Minibinder design against MutS

The target was the DNA mismatch repair protein MutS from Acidobacteriota, possibly a single domain of it.

Target sequence: MTASEDDDFDPNDPFPDPVEIEITDVFDLHTIPPRQVKAVVEEYLLEARARGFTSVRIIHGKGIGVQRDLVRSILARTSWVLSWTDAPPDAGGLGATIVHLDNTMD

Starting binder: SEARIRRYISVIKDLKQSKEKYENQLRREINSEEPDEAEIAELRKKIEYLASVIELFERKLMEELQ

Predicted starting complex, target first:
């Protein structure tokens, strides 16, 4: 088996060490409670810009488009968002939006 | 600024509740008769992802309190 399963796993504590994960240019909304999606997307976009990303992919799912429409309404109100498109099929297709950011504002 | 602090606290609370839900699911799957390794890996990814978003908001909260 690979290394992570064999080393420090404790069945009584399945999370022996906190894993620090950096914010990246891919943001997945599937784990985010629906009522907090707006706040989380707004803060993620600010953080992504601050980290110098020029392009990010926001994964919102296909469904009936409620989250997609919410995300795109936020993008339309964000002055430093240059453009957005559907993701290519291998990057989420209609379930994700590619967003181009202007990180030269400051 | 006070409204933003309240918003961050609310987000952090909800994200921690969701993370705890996934942690409970992971514990149950690990302890099941036939653990599904793909499900375990997926749950760990969700938990790690929520942890990173929680950390972002905790940092934003601390900055706002200063």
């Amino acid at each position: 088996m690979t290394a992570s399963e064999d080393d420090d796993f404790d069945p009584n504590d399945p999370f022996p060490d906190p894993v620090e994960i950096e914010i990246t240019d891919v943001f997945d909304l599937h784990t985010i409670p629906p009522r907090q999606v707006k706040a989380v997307v707004e803060e993620y976009l600010l953080e992504a810009r601050a980290r110098g990303f020029t392009s990010v992919r926001i994964i919102h799912g296909k469904g009936i488009g409620v989250q997609r429409d919410l995300v795109r309404s936020i993008l339309a109100r964000t002055s430093w968002v240059l453009s957005w498109t559907d993701a290519p099929p291998d990057a989420g297709g209609l379930g994700a939006t590619i967003v181009h950011l202007d990180n030269t504002m400051d | 600024s006070e409204a933003r602090i309240r918003r961050y606290i609310s987000v952090i609370k909800d994200l921690k509740q969701s993370k705890e839900k996934y942690e409970n699911q992971l514990r149950r799957e690990i302890n099941s008769e036939e653990p599904d390794e793909a499900e375990i890996a997926e749950l760990r990814k969700k938990i790690e992802y929520l942890a990173s978003v929680i950390e972002l908001f905790e940092r934003k909260l601390m900055e706002e309190l200063q």

All structures and effects on binding described here were computed, and none was tested by experiment.

Step 1. L26Y+R59M ranked about level with the starting binder, which remained the current lead. Binder Leu26 had packed against target Phe15, and binder Arg59 had formed a salt bridge with target Glu47 while lying near the like-charged target Arg51. Neither replacement kept a steady contact, so these interactions appeared dispensable.

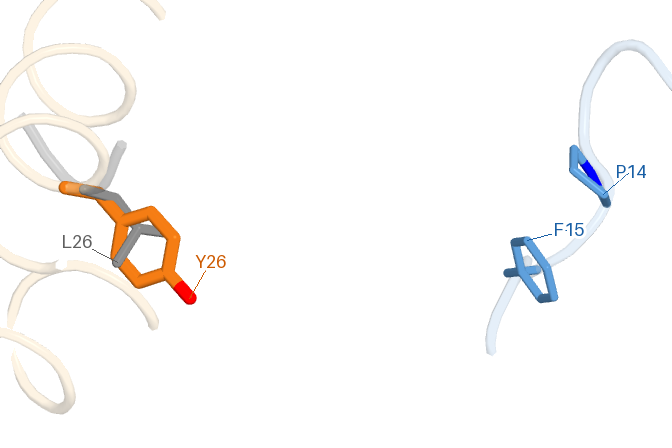
L26Y beside target Pro14 and Phe15, with the old side chain gray, the new one orange and target residues blue. Each close-up shows one of several predicted models, with close polar atoms joined by dashes; the discussion ignores those that don't recur across predictions.

Step 2. E37Q+K46D was expected to help and became the current lead. Binder Lys46 had rested on target Thr31; Asp46 kept that contact and also packed against and hydrogen-bonded to target His30. A short carboxylate suits a histidine partner, making this the likelier cause, although Gln37, away from the interface, changed too. The binder lost Leu15's packing on target Ile32 and Arg59's salt bridge.

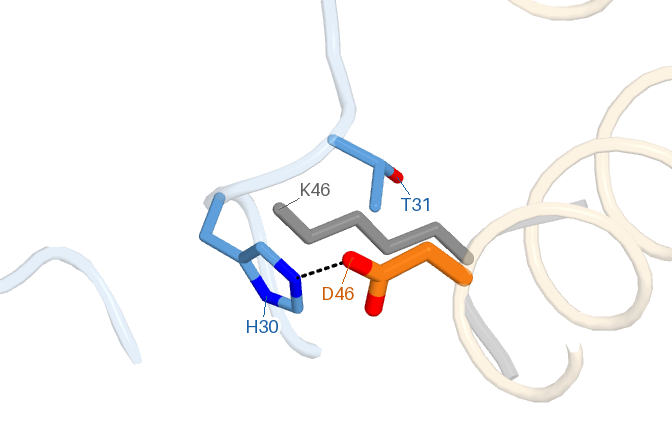
K46D with target His30 and Thr31.

Step 3. L15F+F57Y ranked far worse and was dropped. In the lead, binder Leu15 touched target Pro33, and binder Phe57 lay against target Val40 and Glu43. The variant could not be placed reliably on the target. Extra bulk or a hydroxyl in a greasy site may have interfered, but no contacts were available to show it.

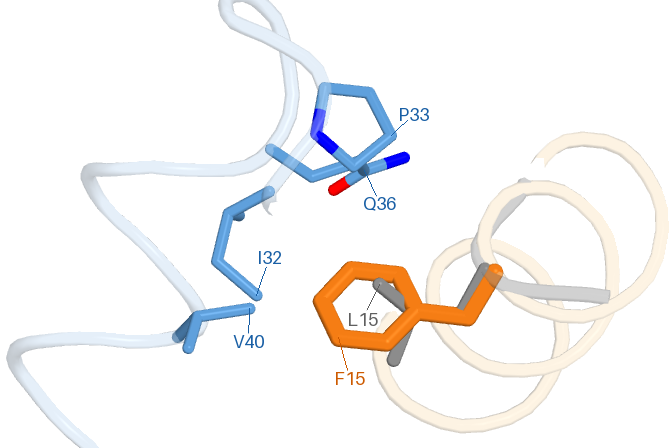
L15F laid onto the lead's pose, near target Ile32, Pro33, Gln36 and Val40.

Step 4. S32N+E33K left the ranking essentially unchanged and was not kept. Both positions lay in the binder's loop between its helices, with no steady target contact before or after.

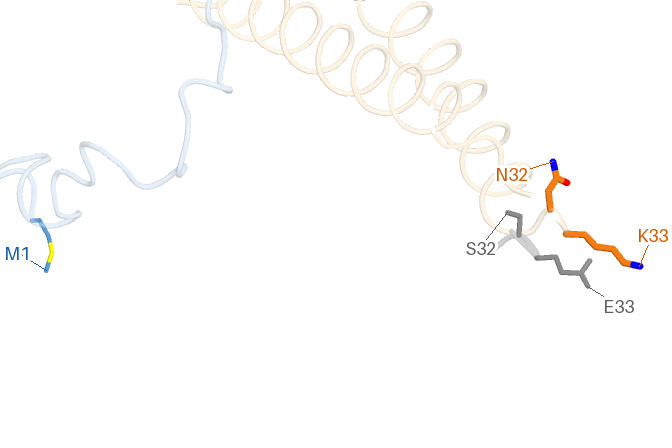
S32N+E33K with target Met1.

Step 5. Q37M+F57Q was expected to hurt badly and was discarded. Binder position 37 stayed clear of the target. Gln57 only grazed target Glu43 and gave up the phenyl ring's packing on target Val40, while binder Val53 came off target Phe27. A polar amide was probably poor cover for this hydrophobic patch, despite new packing elsewhere.

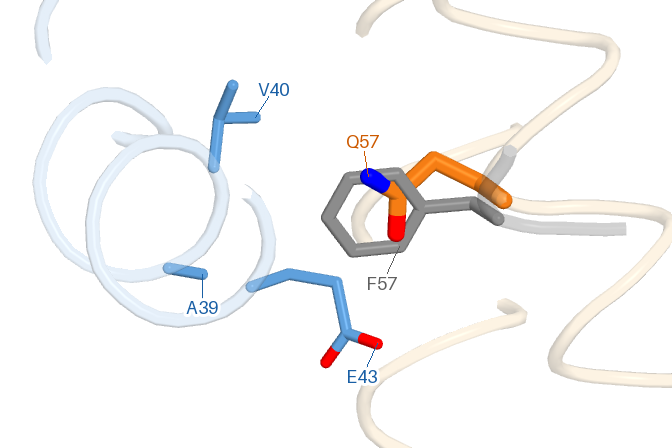
F57Q with target Ala39, Val40 and Glu43.

Step 6. D14F+E48F ranked worse, so the lead stood. Binder Asp14 had made a salt bridge with target Arg35 and a hydrogen bond to target Gln36; Phe14 merely packed on Gln36, and binder Ser10 and Val11 lost hold of that residue. Binder Phe48 also lost the glutamate's contact with target Ile21. Disruption of the polar network on helix 1 was a plausible cause.

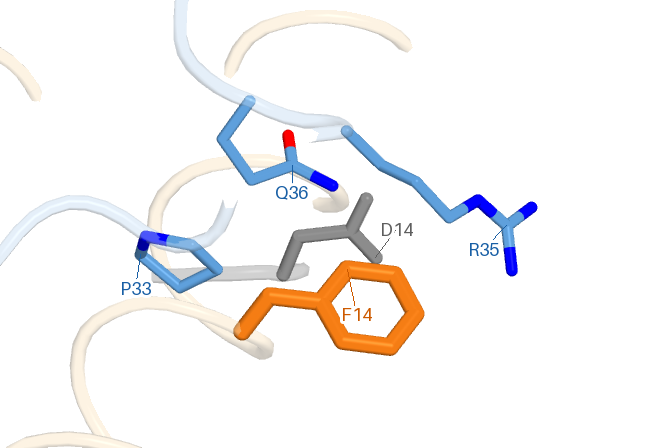
D14F with target Pro33, Arg35 and Gln36.

Step 7. E33D+D46F was expected to hurt and was set aside. Binder Phe46 still packed on target His30 and Thr31 but could not make the aspartate's hydrogen bond to His30. Since the loop mutation touched nothing, that bond was the likely loss.

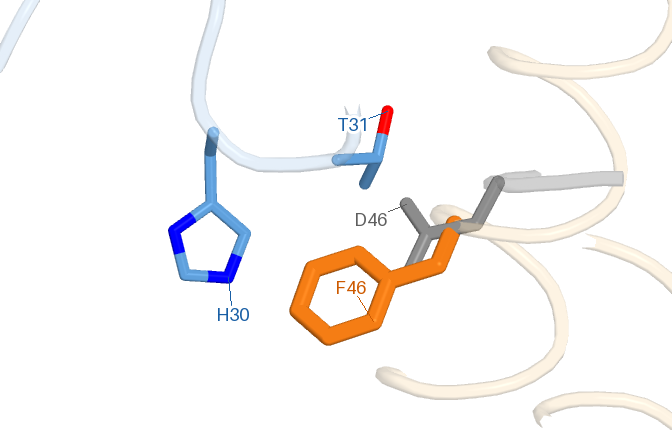
D46F with target His30 and Thr31.

Step 8. R7N+L56Y ranked below the lead and was not adopted. Binder Asn7 lost the arginine's packing on target Ala39. Binder Tyr56 kept the leucine's contacts with target Ile23 and Glu47, reached target Met1, and hydrogen-bonded to target Glu43 and Glu47. However, the binder shifted, separating its Val53 from target Phe27 and its Lys60 from Glu43. The large ring may have gained contacts at its neighbors' expense.

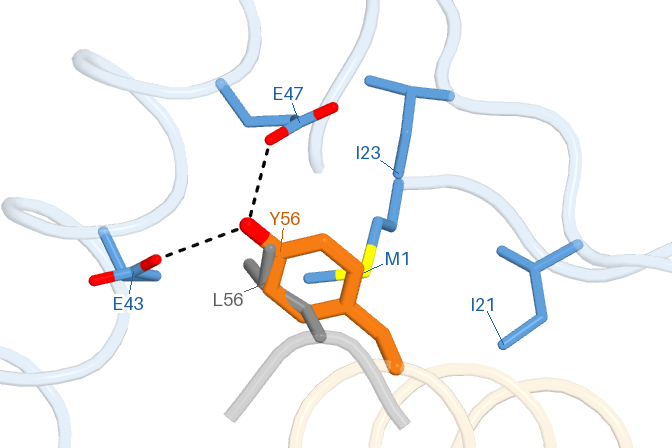
L56Y with target Met1, Ile21, Ile23, Glu43 and Glu47.

Step 9. R44L+K60Y ranked much worse and was dropped. Binder position 44 made no steady contact either way. Binder Lys60 had formed salt bridges with target Glu43 and Glu47, whereas Tyr60 packed on both and hydrogen-bonded to Glu47. A neutral hydroxyl was apparently no substitute for positive charge beside these acids.

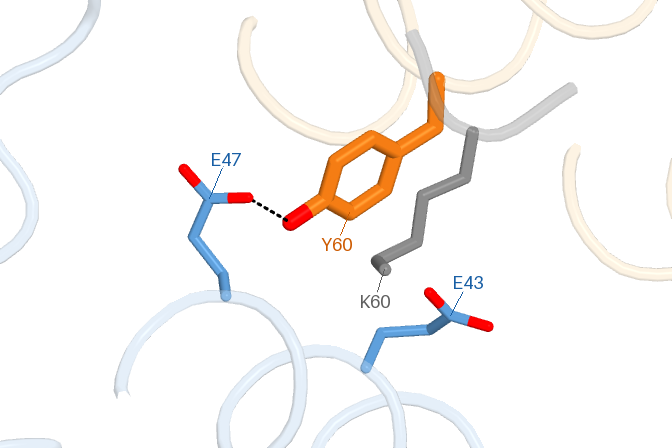
K60Y with target Glu43 and Glu47.

Step 10. E48D+L56V was expected to hurt, and the lead was retained. Both mutations shortened a binder side chain. Asp48 no longer reached target Ile21, and Val56 only brushed target Ile23, where leucine had packed against both Ile23 and Glu47. Lost reach probably mattered, along with the weaker helix preference of both new residues.

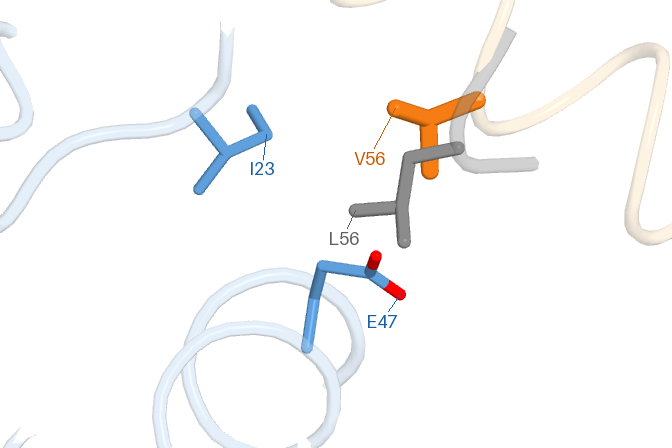
L56V with target Ile23 and Glu47.

Step 11. E33R+E48Q made no clear difference and was not carried forward. Binder Arg33 stayed away from the target, and binder Gln48 traded packing on target Ile21 for a faint touch on target Phe15. This suggested that losing that Ile21 contact had not been the main problem in steps 6 and 10.

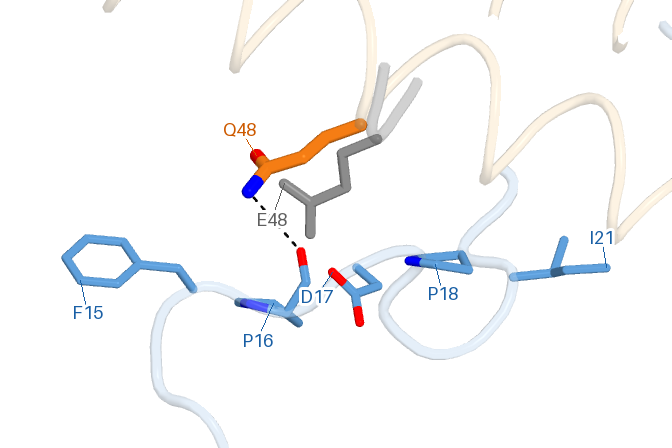
E48Q with target Phe15, Pro16, Asp17, Pro18 and Ile21.

Step 12. N31S+K60Y ranked far below the lead and was discarded. No dependable model of the complex emerged. Binder Asn31 had been outside the interface, while Lys60 had paired with target Glu43 and Glu47. Together with step 9, this pointed to the shared K60Y mutation.

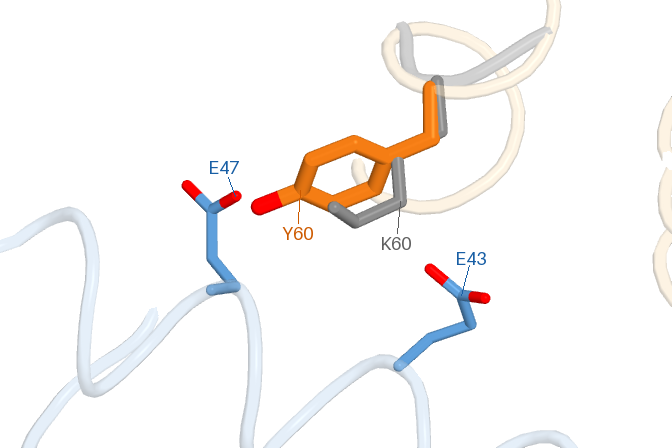
K60Y laid onto the lead's pose, near target Glu43 and Glu47.

Step 13. E33S+D46Y was expected to hurt and was not kept. The loop position again made no contact. Binder Tyr46 packed on target His30 and Thr31 without the hydrogen bond to His30, much as phenylalanine had. Its hydroxyl presumably sat too far out to replace the carboxylate.

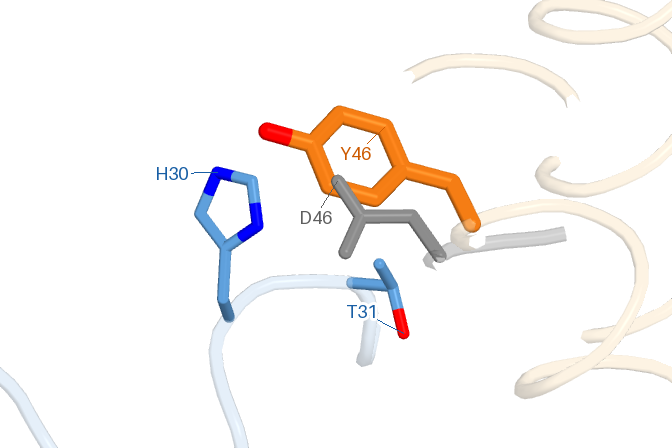
D46Y with target His30 and Thr31.

Step 14. Y49F+L50K ranked worse, leaving the lead in place. Binder Phe49 lost the tyrosine's hydrogen bond to the backbone of target Asp28, kept its packing on target Phe27 and Asp28, and added target Ile32. Binder Lys50 stayed on target Thr31 and hydrogen-bonded to its backbone, but binder Asp46 lost its packing on target His30. Partly burying a charge in place of leucine may have been costly, though this step could not separate the mutations.

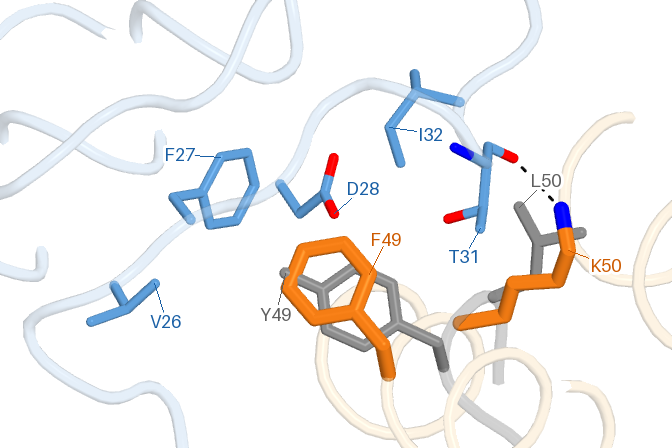
Y49F+L50K with target Val26, Phe27, Asp28, Thr31 and Ile32.

Step 15. E33R+R59Y was expected to be roughly neutral and was not adopted. Binder Tyr59 removed the like-charge approach to target Arg51 and packed on target Ile21, while Arg33 touched nothing. As in step 1, position 59 seemed tolerant.

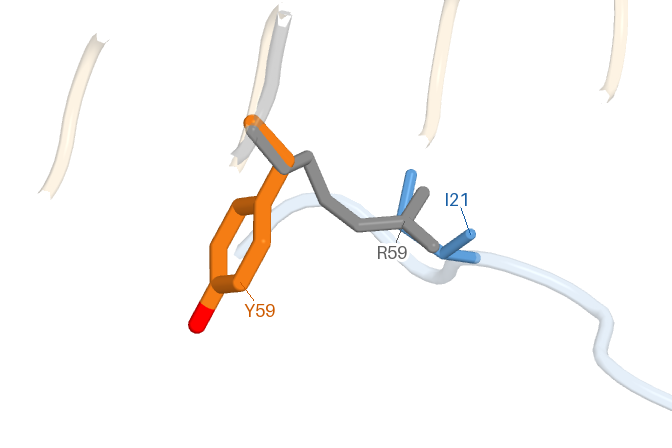
R59Y near target Ile21, with the earlier binder laid onto the new pose.

Step 16. N31L+F57L ranked worse and was dropped. Binder position 31 remained off the target. Binder Leu57 kept the phenylalanine's contact with target Glu43 but lost target Val40, suggesting that this position needed reach as well as hydrophobicity.

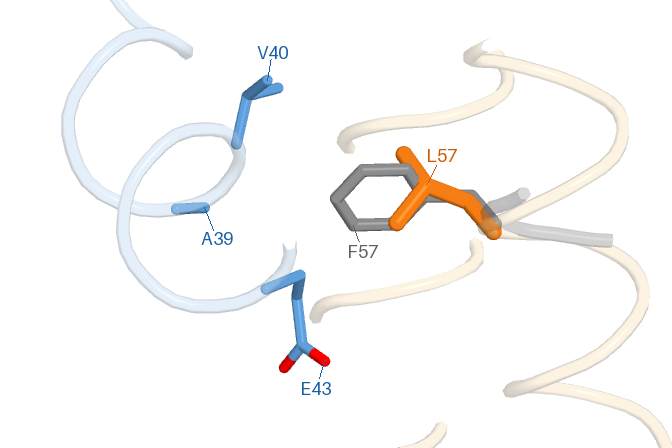
F57L with target Ala39, Val40 and Glu43.

Step 17. Y49F+F57M was expected to help and became the current lead. Binder Phe49 again exchanged its backbone hydrogen bond for packing on target Ile32. Binder Met57, long and flexible, kept both target Val40 and Glu43. Binder Leu15 moved from target Pro33 to Ile32, Arg59 took over the Glu47 salt bridge from Lys60, and Arg7 loosened from target Ala39. Neither mutation could be credited alone, but the result cast suspicion on L50K in step 14.

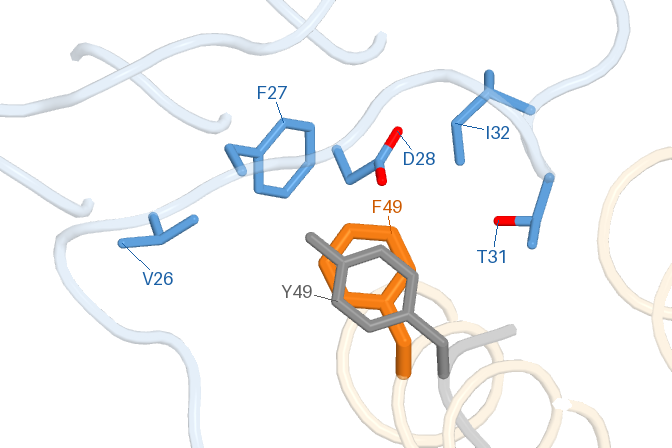
Y49F with target Val26, Phe27, Asp28, Thr31 and Ile32.

Step 18. R7H+F49I ranked far worse than the new lead and was discarded. Binder His7, like the arginine, only skimmed target Ala39. Binder Ile49 kept target Phe27 but lost Asp28 and Ile32, and binder Ser10 lost its hydrogen bond to target Gln36. A branched side chain probably could not cover the surface that the ring had.

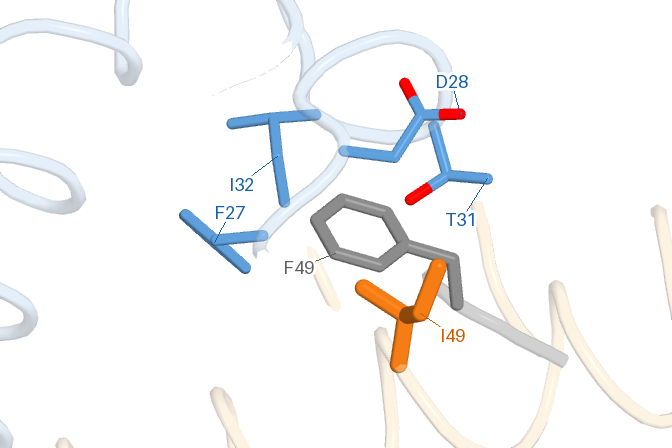
F49I with target Phe27, Asp28, Thr31 and Ile32.

Step 19. F49E+V53K was expected to hurt severely and was not kept. Binder Phe49 and Val53 had both packed on target Phe27, and the variant yielded no trustworthy bound arrangement. Placing charges against this hydrophobic surface was the likely reason.

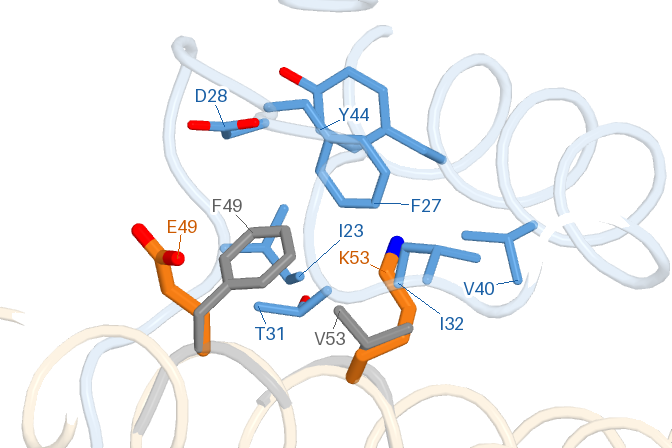
F49E+V53K laid onto the lead's pose, near target Ile23, Phe27, Asp28, Thr31, Ile32, Val40 and Tyr44.

The best design overall came from step 17 and carried E37Q+K46D+Y49F+F57M. It ranked far better than the starting binder, with a confidently predicted interface.

Final binder: SEARIRRYISVIKDLKQSKEKYENQLRREINSEEPDQAEIAELRKDIEFLASVIELMERKLMEELQ

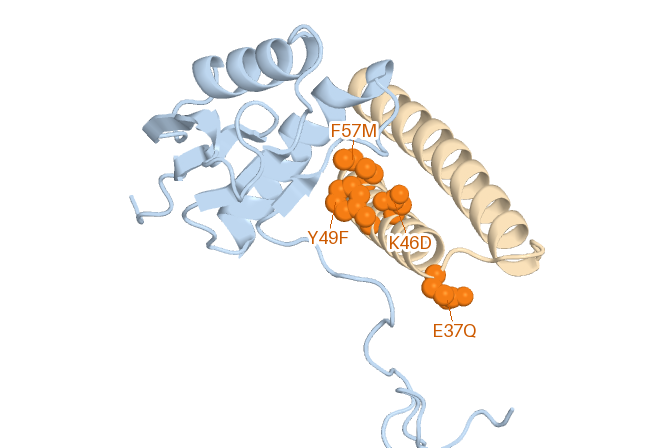
The final complex, with the target pale blue, the binder pale orange and side chains that differ from the start as orange spheres.

For this target, the predictions favored a hydrophobic center on binder helix 2: an aromatic ring at 49 against target Phe27, Asp28 and Ile32, nonpolar residues at 50 and 53, leucine at 56 against target Ile23, and methionine at 57 reaching target Val40. Around it they favored matched polar partners: binder Asp46 for target His30, binder Asp14 for target Arg35 and Gln36, and a positive charge at 60 for target Glu43. Binder Tyr8, Ser10 and Val11 also held target Glu43 or Gln36 but were never varied.

The predictions argued against charges or amides in the center, shorter side chains at 49, 56 and 57, tyrosine at 56, and aromatic replacements at 14, 46 and 60. Binder positions 26, 32, 33 and 59 appeared tolerant. Because mutations always came in pairs, these preferences for individual positions remained inferences.